The binder covered a two-part surface on the cellulose synthase regulatory subunit from Azospirillum. One part was a largely hydrophobic loop and helix, rich in leucine. The other was a more polar region, where a loop offered backbone groups for hydrogen bonding near two acidic side chains.

Target sequence: MTGFPRFLRLSVLAAALLTAGCAGWVRDNLSQSSTPWRRVQADALPVTLPPGGSFPIVAARTRSTGQVYRSYIAVLGNPTVLPGENRLSIDVQTLPDSLMGALVQPPRIFPVPLYTTETLTRTLAAEFPDMTAKVADAARRNRYGDYDFAVAHDEQNSCVLAWQLITDHTRTLPTRIEAVRLEYRVCGTTRDPKALLRPFDSLVLTLPETVLETDDLDRM

Starting minibinder, 64 residues: MRRVYFGGREVSPEDAELFEEAYEKAINNPKDRRLAILLVRLARYGIEEEEWDELMRRARRVVR

Predicted complex (target, then binder):
């Protein structure tokens, strides 16, 4: 670097690649073809964020993989000069139509745990370049159960990465939804990184009871 | 004789047919969502032995 303009330009390019949401999704779904990301209206997102939040939704995208996987990205405003997109990623796995479909080498869509030490370290370095991120010792909770997070900061900004796997144990998912993976990455101009987590603490999923194939959310 | 495997475990053809019928019914009934999830997990990853008897009991009840 190592000048500020060069670092900022390189970081913006890296953030653009990360905004495709491909890094985490590719690890989970390499064996299936995906539709291209498609821009949608914010009201097509299967989530409601608390009103008056610090990060307005400025764009929304969706993509399908096979007949049982659907991904959404809510792009959030970024009030910082830091590289990277503020976003909420929502990956939904629906139940197959028949058990035979699940027998024919079903892909493993969500690893458990969602990150190894190695993959988390690599992800944090990519999301928060030139910062040292620390993984929180204790989980936090929202409506859907426990979630994990990491925080990073510099002199002017704080950043968080939060991740959560929601399964049938919460009893909060529609009948045909097998699992949901959430990932929340935001940077803001606060000295309190936990304040950045308030929208994630209070989000509400608005998944329809039957989200199968390339249905109503893609084509209104 | 054909061998059927769910999550690496050999399953009789009769049990495999039972599970498929139970699954078809379970995905259409909110009360049976947990059974549908367990059957998919069985097919993909297998399940623990202590869960097997409960799974069989629930599958037979739904098919009835």
């Amino acid at each position: 670097m190592t000048g500020f303009p060069r670092f900022l330009r390189l970081s913006v390019l890296a953030a653009a690649l990360l905004t495709a949401g491909c890094a985490g999704w590719v690890r989970d779904n390499l064996s299936q073809s995906s539709t291209p990301w498609r821009r949608v209206q914010a009201d097509a997102l299967p989530v409601t964020l608390p009103p008056g939040g610090s990060f307005p939704i400025v764009a929304a995208r969706t993509r399908s993989t096979g007949q049982v996987y659907r991904s959404y990205i809510a792009v959030l405003g970024n009030p910082t000069v830091l590289p990277g997109e503020n976003r909420l990623s929502i990956d939904v796995q629906t139940l197959p139509d028949s058990l035979m479909g699940a027998l024919v080498q079903p892909p493993r869509i969500f690893p458990v745990p969602l990150y190894t030490t190695e993959t988390l370290t690599r992800t944090l370095a990519a999301e928060f370049p030139d910062m040292t991120a620390k993984v929180a010792d204790a989980a936090r909770r929202n409506r859907y159960g426990d979630y994990d997070f990491a925080v990073a900061h510099d002199e002017q900004n704080s950043c968080v990465l939060a991740w959560q796997l929601i399964t049938d144990h919460t009893r909060t998912l529609p009948t045909r939804i097998e699992a949901v993976r959430l990932e929340y990455r935001v940077c803001g101009t606060t000295r309190d990184p936990k304040a950045l987590l308030r929208p994630f603490d209070s989000l509400v999923l608005t998944l329809p009871e039957t989200v199968l194939e390339t249905d109503d959310l893609d084509r209104m | 004789m054909r061998r059927v495997y769910f999550g690496g475990r050999e399953v009789s053809p009769e049990d495999a047919e039972l599970f498929e019928e139970a699954y078809e019914k379970a995905i259409n009934n909110p009360k049976d969502r947990r059974l549908a999830i367990l059957l998919v997990r069985l097919a993909r990853y297998g399940i623990e032995e202590e869960e097997w008897d409960e799974l069989m009991r629930r599958a037979r009840r739904v098919v009835r």

The structures and binding effects described here, however plausible, were computed and not measured. Each candidate was made from the parent sequence, meaning the best design at that point, and compared with it.

At the start, binder residues Phe6 on the first strand, Glu20 and Tyr23 on the first helix, and Leu39, Val40 and Ala43 on the second helix covered the target patch around Pro96, Leu99 and Leu103. Binder Ile27, Arg33, Ile37, Arg41 and Arg44 faced the polar region, from target Asp168 to Glu178.

The first candidate combined Ile27Tyr, Arg33Lys and Arg44Lys, and its predicted binding was about level with the parent's. Tyr27 added contacts with target Leu95 and Asp97, and Lys33 gained a salt bridge to target Asp168 and more hydrogen bonds to the loop backbone. Lys44, however, gave up the arginine's salt bridge to target Glu178 and lay against Ala102 and Pro107. Gains and losses may have cancelled, and the parent was retained.

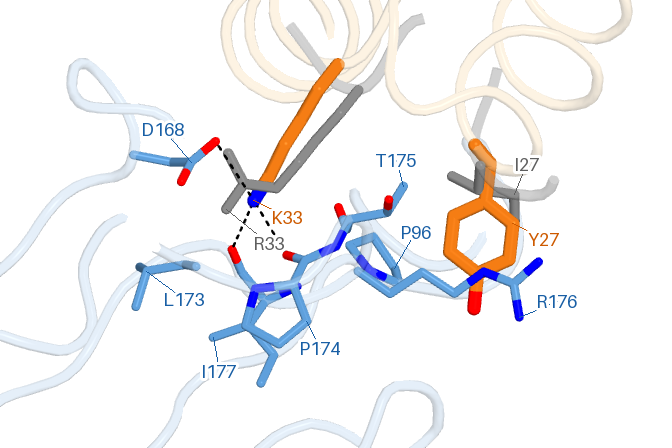
Arg33Lys and Ile27Tyr, with old side chains gray and new ones orange, near target residues in blue, including Pro96, Asp168 and Arg176. Dashes in these pictures mark polar contacts in a single prediction; a bond that most other predictions lack is treated as absent in the text.

The candidate bearing Arg33Lys alone was predicted to engage the target more tightly than the parent. From the second helix, arginine had hydrogen-bonded to the backbone of target Ile177. Lysine reached the backbones of Leu173 and Pro174 as well and formed a salt bridge with Asp168, suggesting that its compact ammonium group fitted among the loop carbonyls better than a broad guanidinium. Binder Ile27 and Asn28 also gained hydrogen bonds to target Arg176. Lys33 was carried forward.

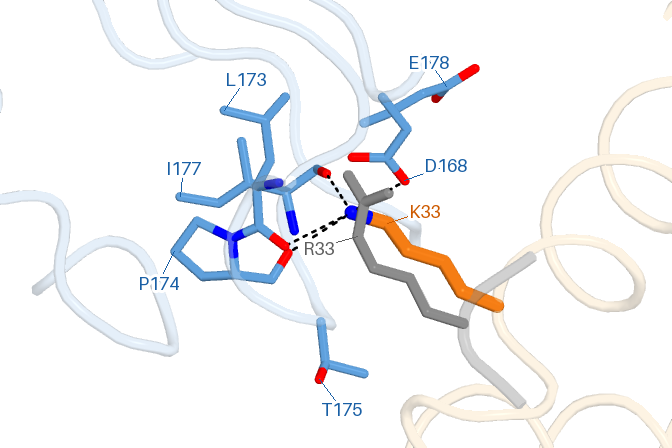
Arg33Lys with target Asp168, Leu173, Pro174 and Ile177.

Making Glu20Leu, Lys33Tyr and Arg44Met together was expected to compromise binding severely. The candidate could not be placed reliably on the target, so its contacts were unknown. It had lost three charged side chains that supplied backbone hydrogen bonds and both salt bridges, and no one replacement could be singled out.

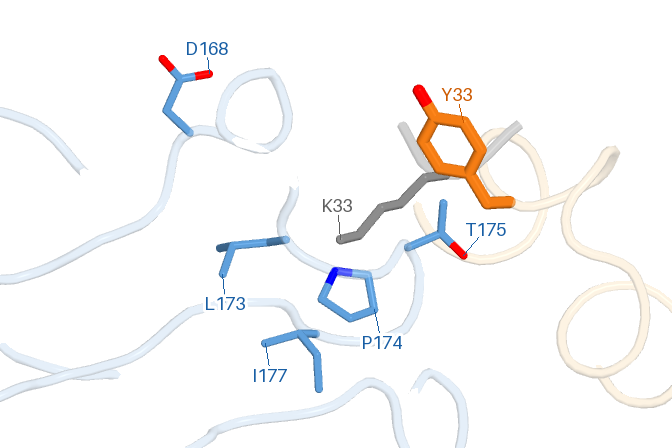
Lys33Tyr with target Asp168 and the loop around Pro174.

The Tyr23Val, Arg41Glu and Ala43Gln candidate looked, in prediction, like a far worse binder than the parent. It too had no dependable bound arrangement. Tyr23 had rested on target Pro96, Ser98 and Leu99 and hydrogen-bonded to the Pro96 backbone, a role valine could hardly fill. Glutamine may also have crowded target Leu103, where Ala43 had sat, while Arg41 had no lasting contact in this parent.

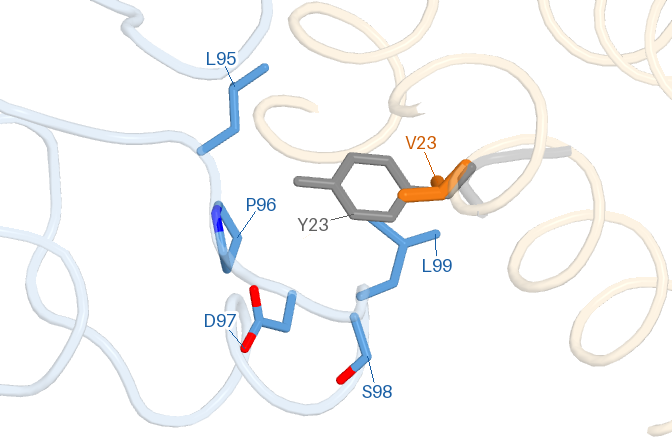
Tyr23Val, overlaid on the earlier design's pose, with target Leu95 through Leu99.

Set against the parent sequence, the candidate with Ile27Val and Ile37Leu had superior computed binding. Val27, on the first helix, lost a backbone hydrogen bond to target Arg176 but stayed against that residue and also met Leu95. On the second helix, Ile37 had only grazed the target, whereas Leu37 settled against Asp168 and Glu178. A better fit in shape probably outweighed the lost hydrogen bonds, which included that from binder Glu20 to target Met100. Both replacements were kept.

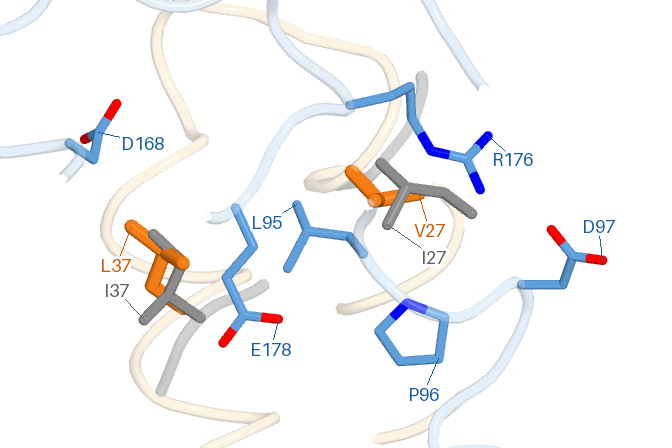
Ile27Val and Ile37Leu with target Leu95, Asp168, Arg176 and Glu178.

With Phe19Ile, Lys33His and Arg34Leu, the binder was modelled as holding the target much less tightly. Positions 19 and 34 were marginal to the interface before and after. His33 touched target Thr175 and Arg176 but made neither lysine's salt bridge nor its backbone hydrogen bonds, and binder Val27, Asn28 and Leu39 lost contacts too. Position 33 was the likeliest cause, though it was not isolated here.

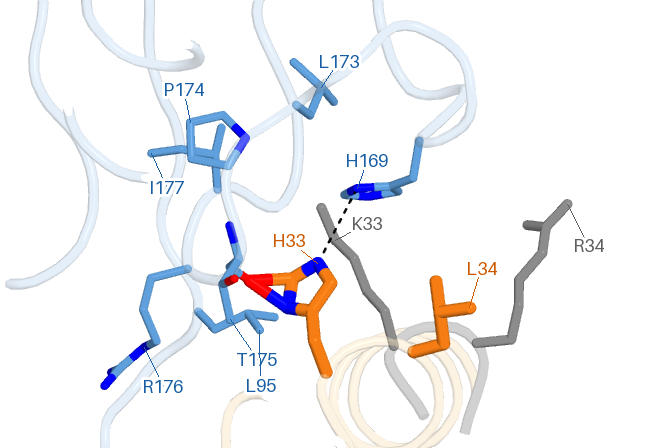
Lys33His and Arg34Leu with target His169, Thr175 and Arg176.

Lys33Leu on its own was predicted to impair binding greatly. Leucine lay against target His169 and Thr175, but it could neither pair with Asp168 nor donate hydrogen bonds to Pro174 and Ile177. Hydrophobic contact was apparently a poor substitute for that polar network.

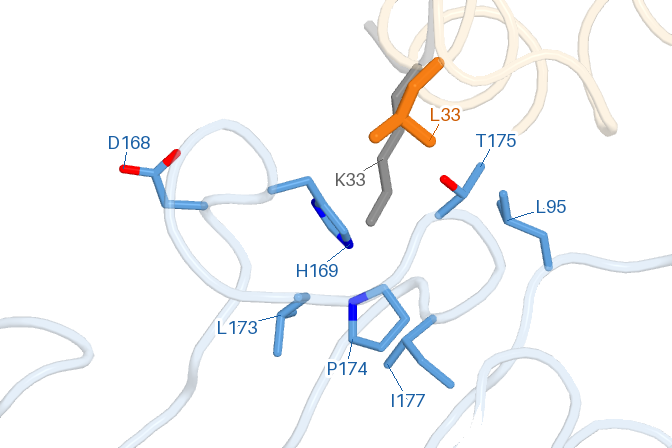
Lys33Leu with target Asp168, His169, Thr175 and Ile177.

The Leu37Ile and Arg44Tyr candidate appeared in the model to be a worse binder than the parent. Ile37 kept contact with target Glu178 but not Asp168, and Tyr44 exchanged the Glu178 salt bridge for packing against target Pro106 and Pro107. The binder also shifted on the target, and either replacement could have contributed.

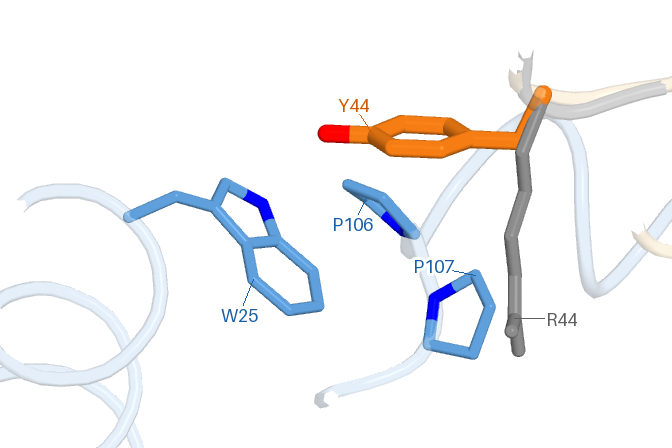
Arg44Tyr, with the old binder overlaid on the new pose, near target Trp25, Pro106 and Pro107.

When the candidate carrying Phe6Leu, Asn28Asp and Arg44Gln was compared with the parent, its predicted binding was inferior. Leu6 still reached target Leu103 but no longer Leu99. Asp28, in the binder's loop between the helices, turned a hydrogen bond with target Arg176 into a salt bridge, while Gln44 left Glu178 for the Ala102 backbone. The new charge pair seemingly did not make up for the losses.

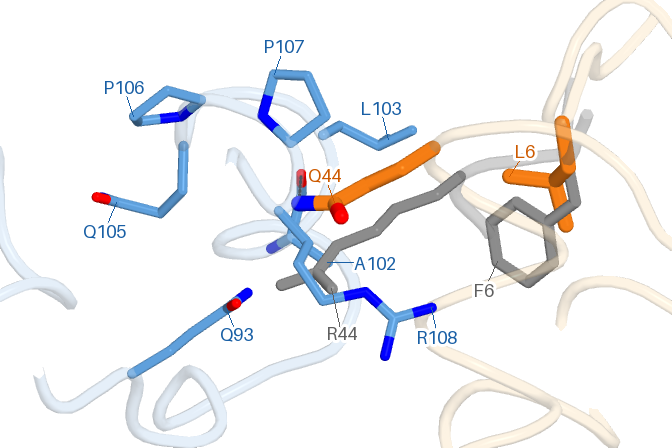
Arg44Gln and Phe6Leu with target Ala102, Leu103 and Pro107.

The binder bearing Tyr5Lys, Glu20Phe and Leu39Tyr was computed to engage far less tightly than the parent. Position 5 stayed peripheral, Tyr39 kept the contact with target Leu99, and Phe20 spread over Leu99, Met100 and Leu103, where glutamate had made only light contact. These contacts did not explain the result, although a shift in the binder's position hinted that the larger rings were hard to accommodate.

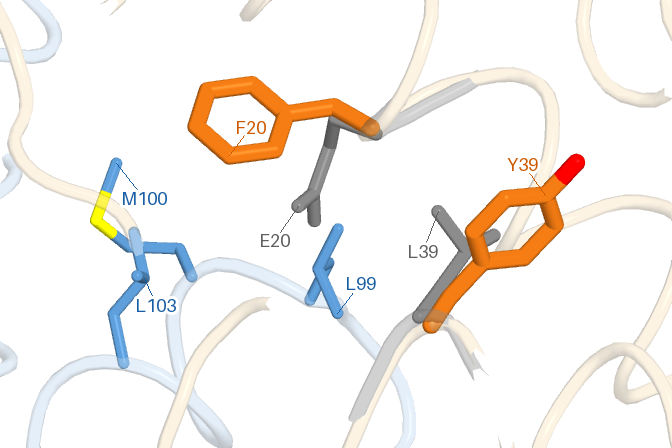
Glu20Phe and Leu39Tyr, with the old binder overlaid on the new pose, near target Leu99, Met100 and Leu103.

Introducing only Arg44Trp was expected to weaken binding. Tryptophan lay against target Ala102 and Pro107 and hydrogen-bonded to the Ala102 backbone, and binder Glu20 regained its bond to target Met100. The salt bridge with Glu178 was gone, however, and this single replacement suggested that it was worth more than those gains.

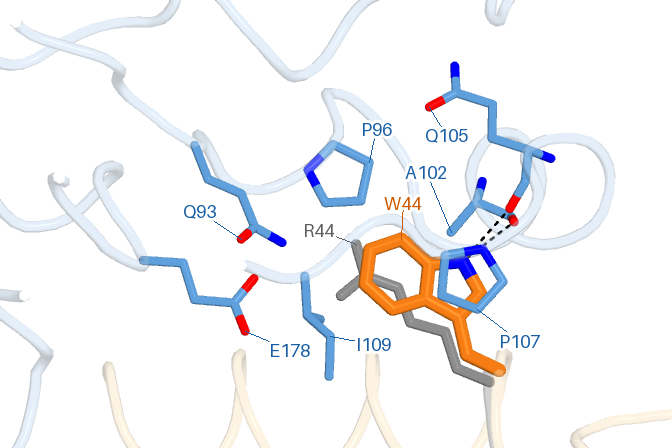
Arg44Trp with target Ala102, Pro107 and Glu178.

The Phe6Asn, Glu20Ser and Arg44Gly candidate emerged as a much poorer predicted binder. Asn6 lost the ring's hold on target Leu99 and Leu103, Ser20 only brushed Leu99, and Gly44 had no side chain to offer Glu178. The binder shifted, plausibly because it had lost support on both parts of the site.

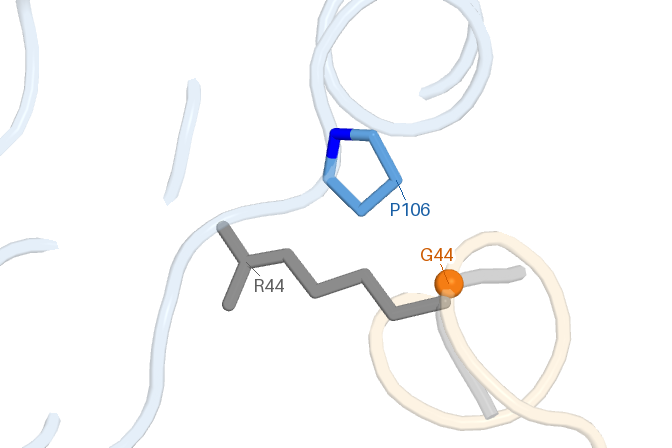
Arg44Gly, with the old binder overlaid on the new pose, near target Pro106.

Against the parent sequence, Asn29His gave far inferior computed binding. This binder loop residue had scarcely reached target Thr175, and histidine made no stable contact. Nearby, though, Val27 lost its packing against target Leu95 and Arg176, and Asn28 lost its hydrogen bond to Arg176. Asn29 may therefore have maintained a loop shape that positioned its neighbours.

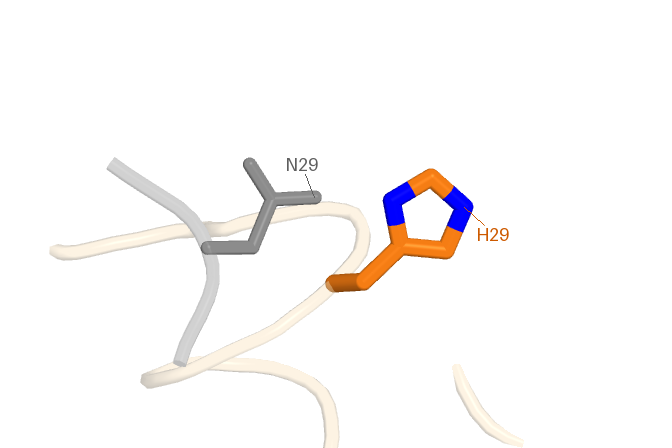
Asn29His, with the old binder overlaid on the new pose and no target residue near enough to draw.

With Pro30Gln, Lys33His and Arg44Trp, the binder was predicted to attach much more weakly than the parent. Gln30 lost proline's faint contact with target Thr175. His33 hydrogen-bonded to target His169, Glu178 and the Thr175 backbone, and Trp44 again lay by Ala102 and Pro107. Both salt bridges were missing, and the new hydrogen bonds apparently could not replace them.

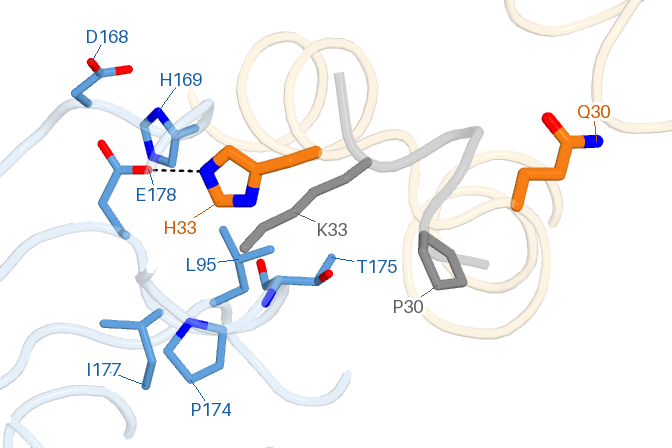
Lys33His and Pro30Gln with target Asp168, His169, Thr175 and Glu178.

Making Val4Met, Glu24Gln and Tyr45Asp was expected to improve binding. Positions 4 and 24 had lacked any consistent contact, but Met4 reached from the strand to target Met100, and Gln24 on the first helix hydrogen-bonded to the Asp97 backbone. A neutral amide may suit that acidic neighbour better than glutamate does. Asp45 lost tyrosine's slight contact with target Arg108, and binder Glu20 recovered its bond to the Met100 backbone. All three replacements were kept, with their separate contributions unresolved.

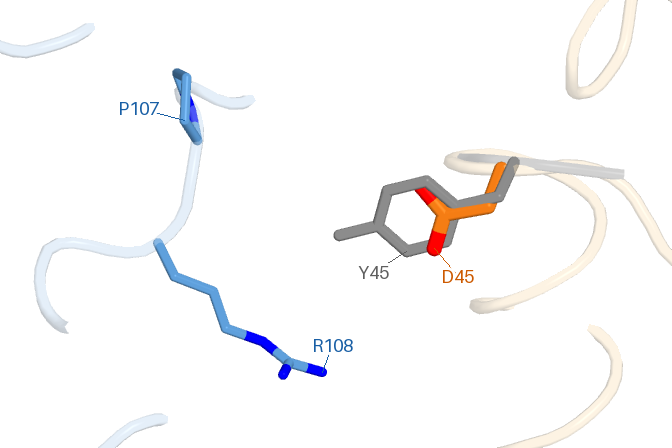
Tyr45Asp with target Pro107 and Arg108.

That candidate was the best overall, with a confidently modelled interface and far better predicted binding than the starting design. It carried Val4Met, Glu24Gln, Ile27Val, Arg33Lys, Ile37Leu and Tyr45Asp.

Final sequence: MRRMYFGGREVSPEDAELFEEAYQKAVNNPKDKRLALLLVRLARDGIEEEEWDELMRRARRVVR

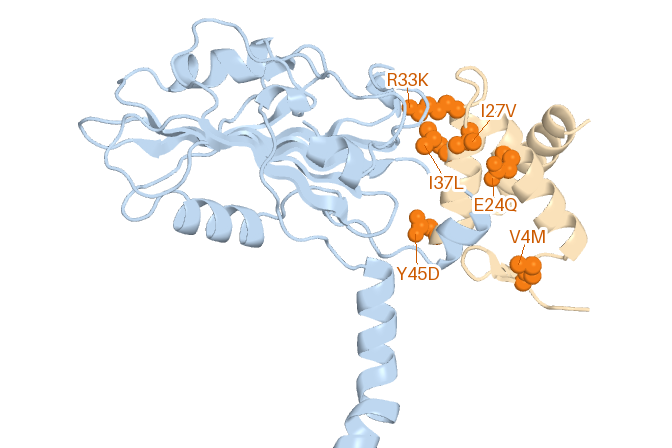
The final complex, with the target pale blue, the binder pale orange and the side chains that differ from the start as orange spheres.

On the polar side of the target, the predictions favored lysine at binder position 33, joining Asp168 to the loop backbone, and arginine at 44, paired with Glu178. Single replacements supported both, as well as asparagine at binder position 29. Evidence for the rest came from grouped replacements and modelled contacts. It pointed to aliphatic Val27 and Leu37, aromatic Phe6 and Tyr23 against the hydrophobic patch, Met4, Leu39, Val40 and Ala43 around them, and Glu20 and Gln24 bonding to the target backbone. The predictions disfavored removing the positive charge at 33 or 44, disturbing the loop at 29, and a combination that put large rings at 20 and 39, even though it added hydrophobic contact.